Biochemist: A histidine sits on a helix of our target, a Propionibacterium acylphosphatase, beside a strand that a nanobody also contacts.

The target sequence: MTRTMNGMATHTALKVTVHGRVQGVGFRWECSMRARELGISGWVRNRADGCVEAHFEGDRPALDQMLEWVHEGPGYASVTAVDVDLVPAEGMRSFSVE

The starting nanobody, numbered sequentially: QVQLQQSGGGLVQAGGSLRLSCAASGRTRRISIMGWFRQAPGKEREFVGGIRRVFNEATYADSVRGRFTISRDDAKATVYLQMNSLKPEDTAVYYCATANLPRVLTNPEDYDIWGQGTQVTVSS

Here is the predicted structure of the unmutated complex.
């Protein structure tokens, strides 16, 4: 944290890899909707190995809620593992489905 | 797999302090959340405090905020619960727990692996 406490938002960035039955079930679409609702920027994509990979940038409370959503995913998803790593923030301003 | 080994605990007078330890072994990189819970006789397990592996700040139940502190030593894969200003109502068996999914910190049903528990008894 490098700014004053009043109104200060700290931007944290996460790299998230979601394992399980997570492609072809609306994961990326619902992920983008949830991220935008929470004010999170970044991206989400399908990987060739069957995982969903995402980059989330936002403040700590928003990221907590985003991670809680990710472990369930949409109704047809079956999430079996989630890898989360702290990564450098890049100052992204929108959330894209790639 | 992850295994948890707890240590610490015991009998202490009101106003005293104790430090509990929870050492993780195995595939500790898979740990997403770690939590402390407690259970008094005849009661449900209740959340004490917890932490997500990727963040440094812990979350605490209101009943212990300001008195209990969670810290961690990543080199030893160990999480600590420092309990200060102990009260008789803190008497319980204390459990540490982990999950490999980024679930809700406060819900004991969201944790996969539990430590064996350690008794903390605070006498008046």
């Amino acid at each position: 944290m490098t700014r004053t406490m009043n109104g200060m938002a700290t931007h944290t960035a996460l790299k998230v890899t979601v394992h399980g039955r997570v492609q072809g079930v609306g994961f990326r679409w619902e992920c983008s909707m949830r991220a935008r609702e929470l004010g999170i920027s970044g991206w989400v994509r399908n990987r060739a190995d069957g995982c969903v990979e995402a980059h989330f940038e936002g403040d700590r409370p928003a990221l907590d809620q985003m991670l809680e959503w990710v472990h369930e995913g949409p109704g047809y998803a079956s999430v079996t593992a989630v890898d989360v790593d702290l990564v450098p923030a890049e100052g992204m301003r929108s959330f894209s489905v790639e | 797999q992850v295994q948890l080994q707890q240590s610490g605990g015991g009998l202490v007078q009101a106003g005293g302090s104790l430090r509990l330890s929870c050492a993780a072994s195995g595939r500790t990189r898979r740990i997403s959340i770690m939590g402390w819970f407690r259970q008094a006789p005849g009661k449900e397990r209740e959340f004490v405090g917890g932490i997500r592996r990727v963040f440094n700040e812990a979350t605490y139940a209101d009943s212990v905020r300001g008195r209990f502190t969670i810290s961690r030593d990543d080199a030893k894969a160990t999480v600590y619960l420092q309990m200060n200003s102990l009260k008789p109502e803190d008497t319980a068996v204390y459990y540490c727990a982990t999950a490999n999914l980024p679930r809700v910190l406060t819900n004991p049903e969201d944790y996969d692996i539990w430590g064996q528990g350690t008794q903390v008894t605070v006498s008046s």

Structural biologist: That is His71. Its helix runs from Arg60, and the strand spans Ala81 to Leu86. All structures and binding effects here are computed, not measured.

Biochemist: How do the nanobody changes Arg103Thr and Val104Ala affect affinity?

Structural biologist: They lower it, by prediction. In CDR3, Arg103 rests against target His71 and Val104 against Glu68. Shortening both may remove useful packing, and the mutant has no reliable docking arrangement.

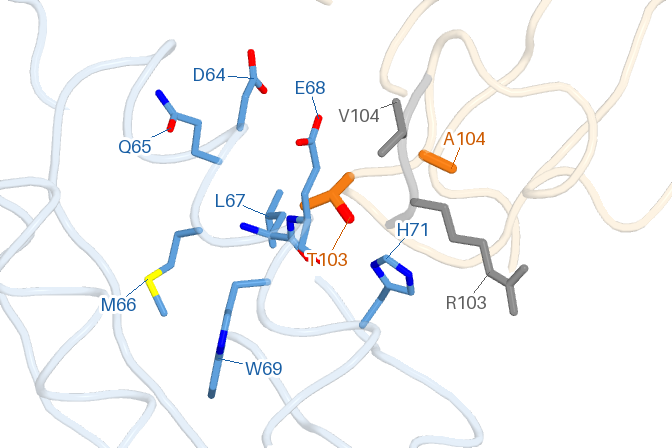
Arg103Thr and Val104Ala near Glu68 and His71, with old side chains gray, new ones orange and target residues blue. These views use one predicted model apiece and draw its polar contacts as dashes; the text follows the consensus of the predictions, so the two can differ.

Biochemist: What does Glu57Pro do?

Structural biologist: It sharply lowers predicted affinity. This CDR2 residue's backbone hydrogen-bonds to target Arg60. Proline may restrict the backbone unsuitably, and the complex becomes uncertain.

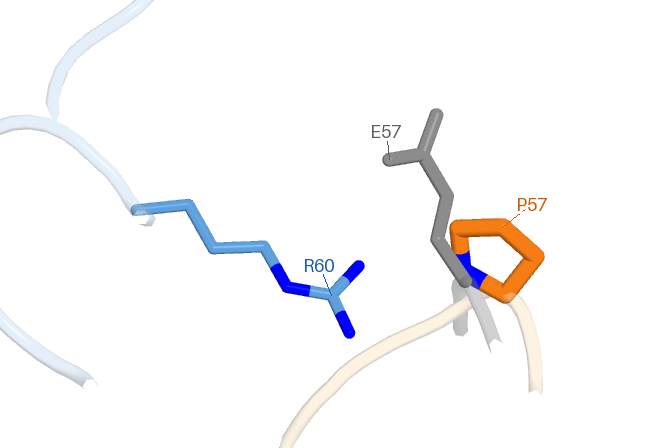
Glu57Pro beside target Arg60.

Biochemist: Do Phe55Leu and Pro102Val favour binding or disfavour it?

Structural biologist: They strongly disfavour it in the model. Phe55 in CDR2 lies against target Leu14 and Arg60, while Pro102 in CDR3 meets Leu67, His71 and Val82. Both replacements are hydrophobic, yet no convincing fit emerges, so shape may matter.

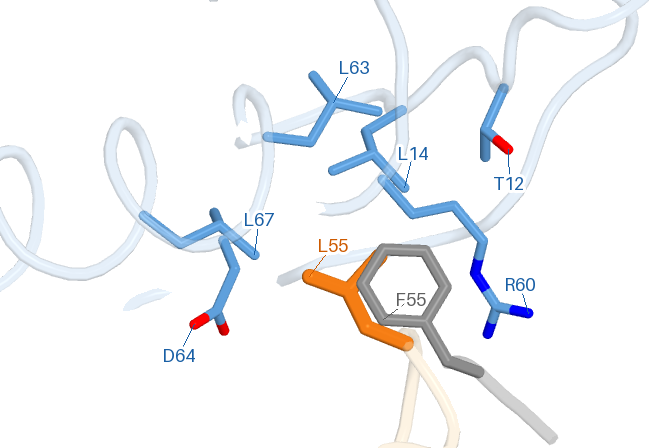
Phe55Leu near target Leu14 and Arg60.

Biochemist: What would you expect from Arg52Gly with Pro102Thr?

Structural biologist: Expect much weaker binding. Glycine cannot make the salt bridges from CDR2's Arg52 to target Asp64 and Glu68, and threonine brings a hydroxyl to proline's largely nonpolar spot. Either could explain the unsettled docking.

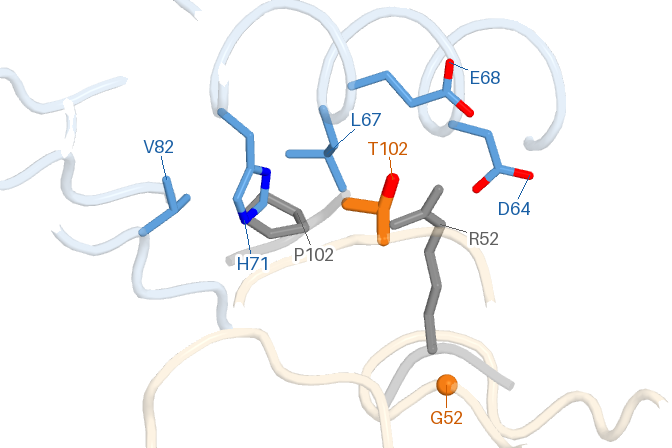
Arg52Gly and Pro102Thr near target Asp64, Leu67, Glu68 and His71.

Biochemist: Are Phe55Asn and Leu101Arg likely to make the nanobody stickier?

Structural biologist: No, far less sticky by prediction, with no dependable placement. Polar groups replace both the Phe55 ring and CDR3's Leu101, which touches target His71 and Ala81, probably sacrificing hydrophobic packing.

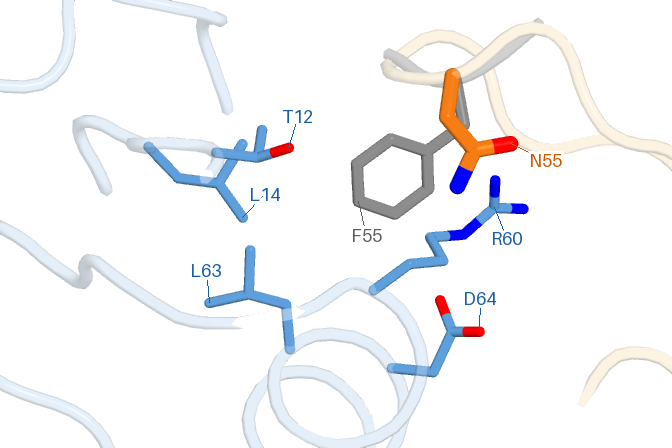
Phe55Asn near target Thr12, Leu14 and Arg60.

Biochemist: Predict which way Arg53Leu with Phe55Leu shifts affinity.

Structural biologist: Steeply downward, the model suggests. Arg53 in CDR2 hydrogen-bonds to the backbone of target Val84, which a leucine side chain cannot do. The aromatic ring goes too, and the orientation becomes unresolved.

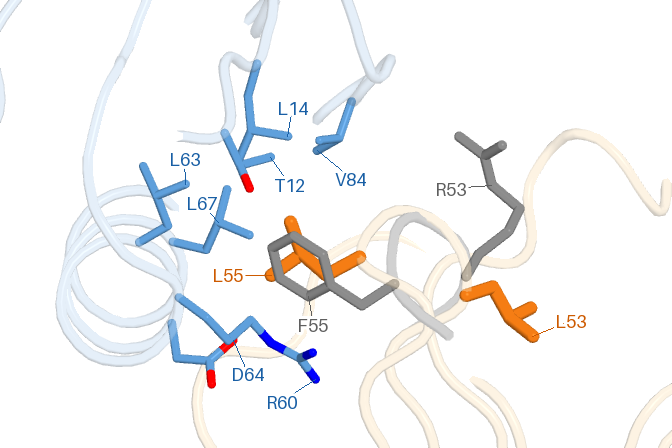
Arg53Leu and Phe55Leu near target Leu14, Arg60 and Val84.

Biochemist: How does Arg30Ser change affinity?

Structural biologist: It raises predicted affinity, so this mutant becomes the parent. In CDR1, Arg30's salt bridge to target Asp83 gives way to serine hydrogen bonds with Asp83 and the Val82 backbone. The nanobody shifts, and its Arg27 takes over the bridge, also reaching His19 and Ala81. Arg52 loses both bridges and Leu101 leaves Ala81, but the smaller residue apparently seats CDR1 better along the strand.

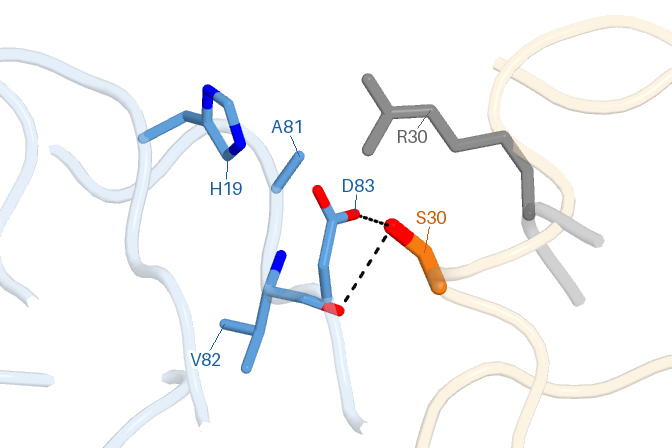
Arg30Ser near target Val82 and Asp83.

Biochemist: What do Val54Lys and Phe55Gln do?

Structural biologist: They greatly reduce computed affinity, leaving no credible complex. In the parent, Val54 contacts target Val84 and Leu86, while Phe55 covers Thr12, Leu14, Arg60 and Leu86. That largely greasy patch probably suits polar replacements poorly.

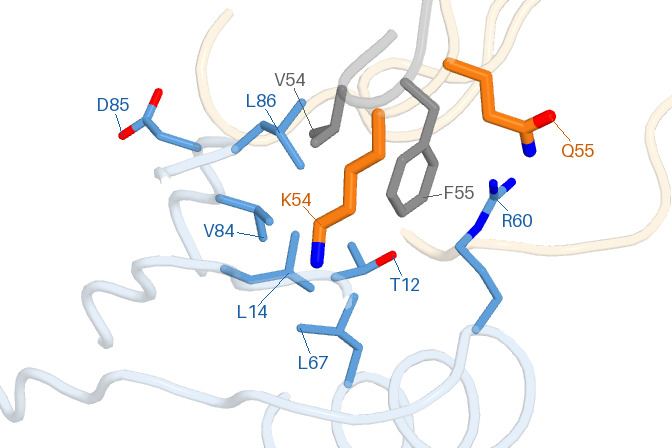
Val54Lys and Phe55Gln near target Leu14, Val84 and Leu86.

Biochemist: Do Ser30Arg and Asn100Asp favour binding?

Structural biologist: They make little predicted difference, so the parent stays. Serine's hydrogen bonds and CDR3 Asn100's slight touch on target His71 disappear, and neither replacement finds a lasting partner. The nanobody shifts, losing Arg27's contacts but regaining Arg52's bridges and Glu57's backbone bond, perhaps an even trade.

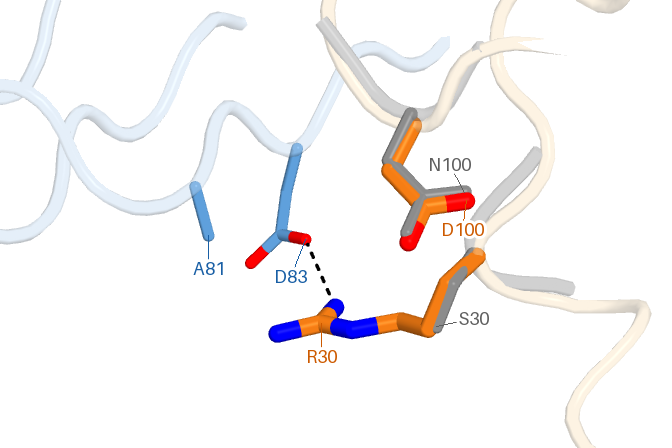
Ser30Arg and Asn100Asp with target Ala81 and Asp83.

Biochemist: What would you expect from Glu57Asp with Ala58Ile?

Structural biologist: Expect stronger binding, and both carry forward. In the parent, Glu57 forms a salt bridge with target Arg60, and the shorter aspartate keeps it. Neither residue at 58 holds a target contact, so the contacts don't explain the gain.

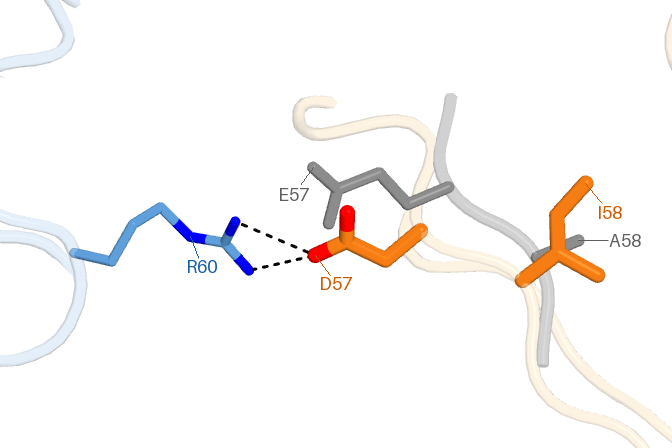
Glu57Asp and Ala58Ile with target Arg60.

Biochemist: Is Ser32Asn likely to make it stickier?

Structural biologist: No, less sticky in the prediction. This CDR1 position goes from no stable contact to a hydrogen bond with target Val82's backbone. As the nanobody shifts, Asn100 also bonds there and Arg53 bridges to Asp85. However, Ser30 loses Val82, Arg27 leaves Ala81, and nanobody Arg29 loses its backbone pairing with Val84. Those losses may outweigh the gains.

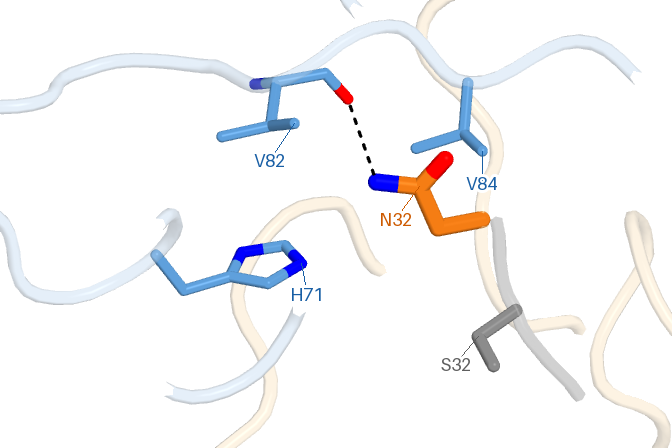
Ser32Asn near target His71, Val82 and Val84.

Biochemist: Predict the direction for Phe55Lys.

Structural biologist: Far downward, with no trustworthy docking in the model. This isolates the ring that covers target Thr12, Leu14 and Arg60. Lysine probably packs poorly there and brings positive charge near Arg60.

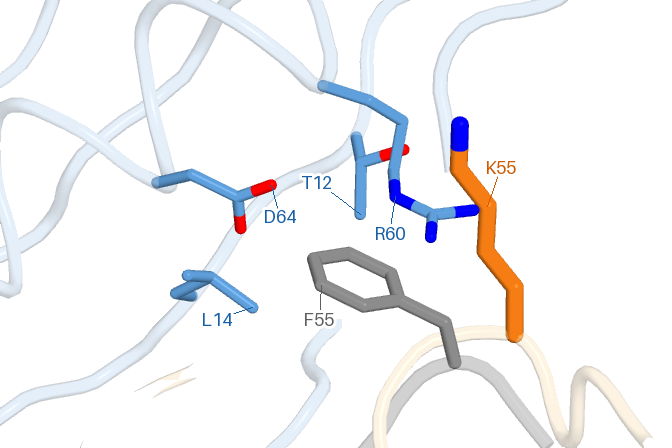
Phe55Lys near target Thr12, Leu14 and Arg60.

Biochemist: How do Ser32Asn and Arg52Leu together change affinity?

Structural biologist: They lower the predicted affinity. Arg52 now sits near the like-charged target Arg60, and leucine merely grazes it, presumably easing repulsion. But Asn32 and Asn100 again bond to Val82 while the same three CDR1 contacts vanish, so any relief seems insufficient.

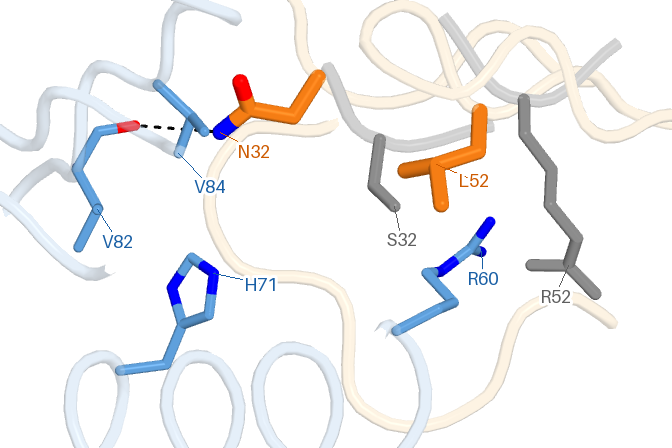
Ser32Asn and Arg52Leu near target Arg60, His71 and Val82.

Biochemist: What does Ser32Asn do with Leu105Ser?

Structural biologist: The pair greatly raises predicted affinity, giving a new parent. Asn32 now hydrogen-bonds to target His71 as well as Val82's backbone, linking helix and strand. The same CDR1 contacts go, but Arg52 bridges to Asp64, and Arg53 and Val54 engage Asp85. Since Ser32Asn alone fares worse, Leu105Ser matters in this pairing. Neither residue at 105 keeps a target contact, so it may act by reshaping CDR3.

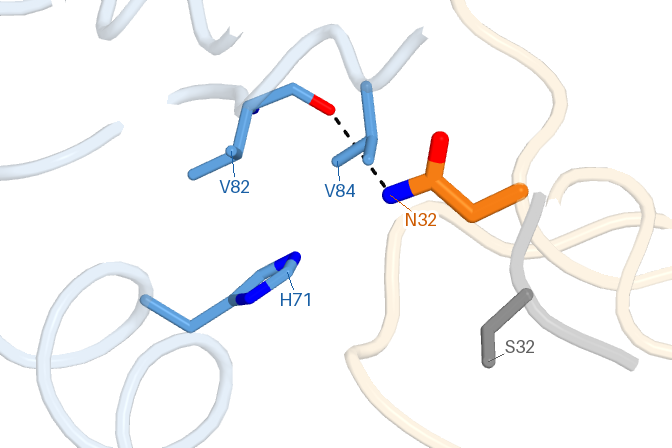
Ser32Asn with target His71, Val82 and Val84.

Biochemist: Do Arg53His and Val54Gln favour binding or disfavour it?

Structural biologist: They heavily disfavour it, by prediction. Histidine loses arginine's bonds to target Asp85 and the Val84 backbone, perhaps lacking the reach and charge. Glutamine keeps Val84 but loses Asp85 and Leu86. Elsewhere, Arg27's bridge, Asn32's bond to Val82 and Pro102's packing against Leu67 go, despite new contacts from Ser30 and Phe55.

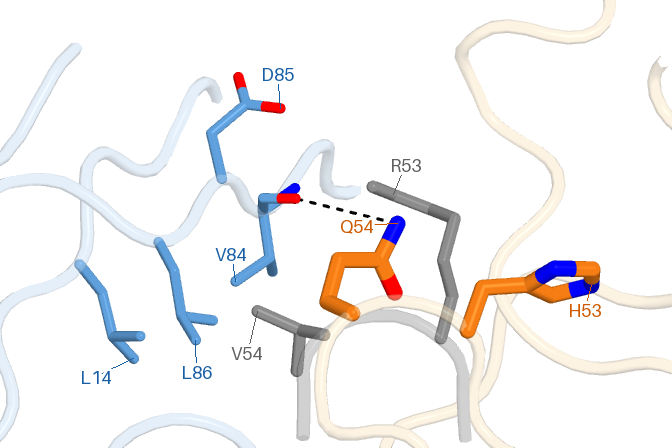
Arg53His and Val54Gln near target Val84, Asp85 and Leu86.

Biochemist: What would you expect from Arg52Leu with Leu101Gly?

Structural biologist: Expect roughly unchanged binding, so neither is kept. Leu52 gives up the bridge to target Asp64 but removes the like charge near Arg60, effects that may cancel. Position 101 only brushes His71 either way, and Asn100's backbone gains a hydrogen bond to that histidine.

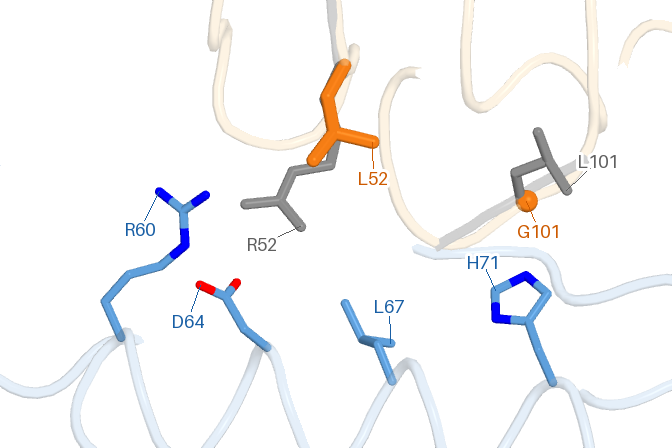
Arg52Leu and Leu101Gly near target Arg60, Asp64 and His71.

Biochemist: Is Leu101Gly alone likely to make it stickier?

Structural biologist: No, it is predicted to be less sticky. Glycine's backbone bonds to target His71, and Asn100 to Thr80's backbone, but Arg27 loses Asp83 and Asn32 loses Val82. A looser CDR3 may disturb CDR1, a cost that Arg52Leu apparently offsets.

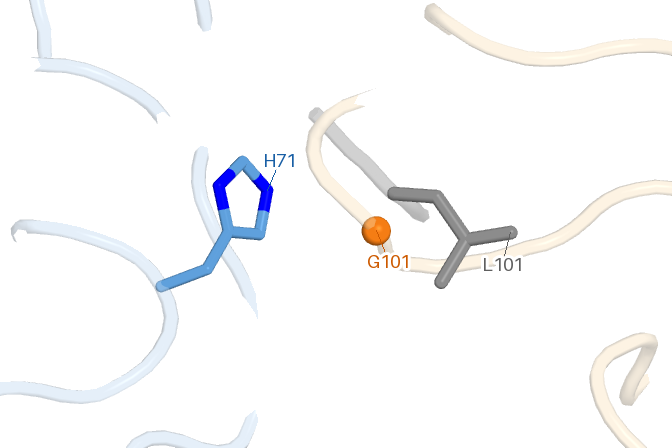
Leu101Gly beside target His71.

Biochemist: Which design is best overall?

Structural biologist: The one carrying Arg30Ser, Ser32Asn, Glu57Asp, Ala58Ile and Leu105Ser. It has a confidently modelled interface and is predicted to bind far better than the start.

Its sequence: QVQLQQSGGGLVQAGGSLRLSCAASGRTRSINIMGWFRQAPGKEREFVGGIRRVFNDITYADSVRGRFTISRDDAKATVYLQMNSLKPEDTAVYYCATANLPRVSTNPEDYDIWGQGTQVTVSS

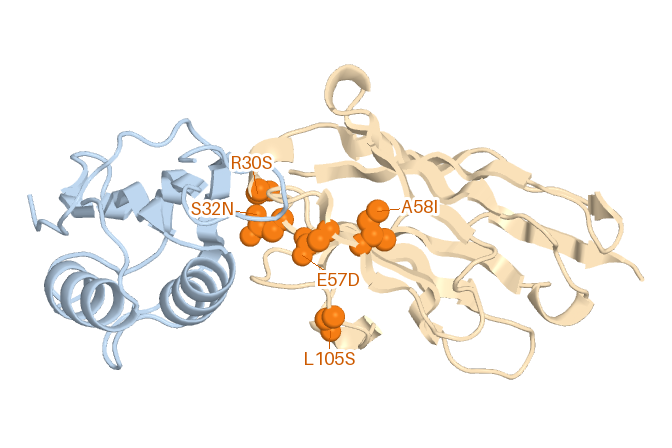
The final complex, with the target pale blue, the nanobody pale orange and the changed side chains as orange spheres.

Biochemist: So what does this target want from a binder?

Structural biologist: The predictions favour hydrophobic packing bordered by matched charges. Aromatic Phe55 covers target Leu14 and Arg60, Val54 meets Val84 and Leu86, and Pro102 sits against Leu67 and His71. Nanobody arginines at 27, 53 and 103 pair with Asp83, Asp85 and Glu68, while Asp57 pairs with Arg60. Arg52 reaches Asp64 but seems more negotiable.

They also favour small, polar Ser30, and side chains at 32, 53 and 100 that hydrogen-bond to the target strand's backbone, though Asn32 pays off only alongside Ser105. Avoid lysine at 55, proline at 57 and glycine at 101 on its own. Other replacements at 53, 54, 55 and 102 look risky too, although that evidence comes from paired changes.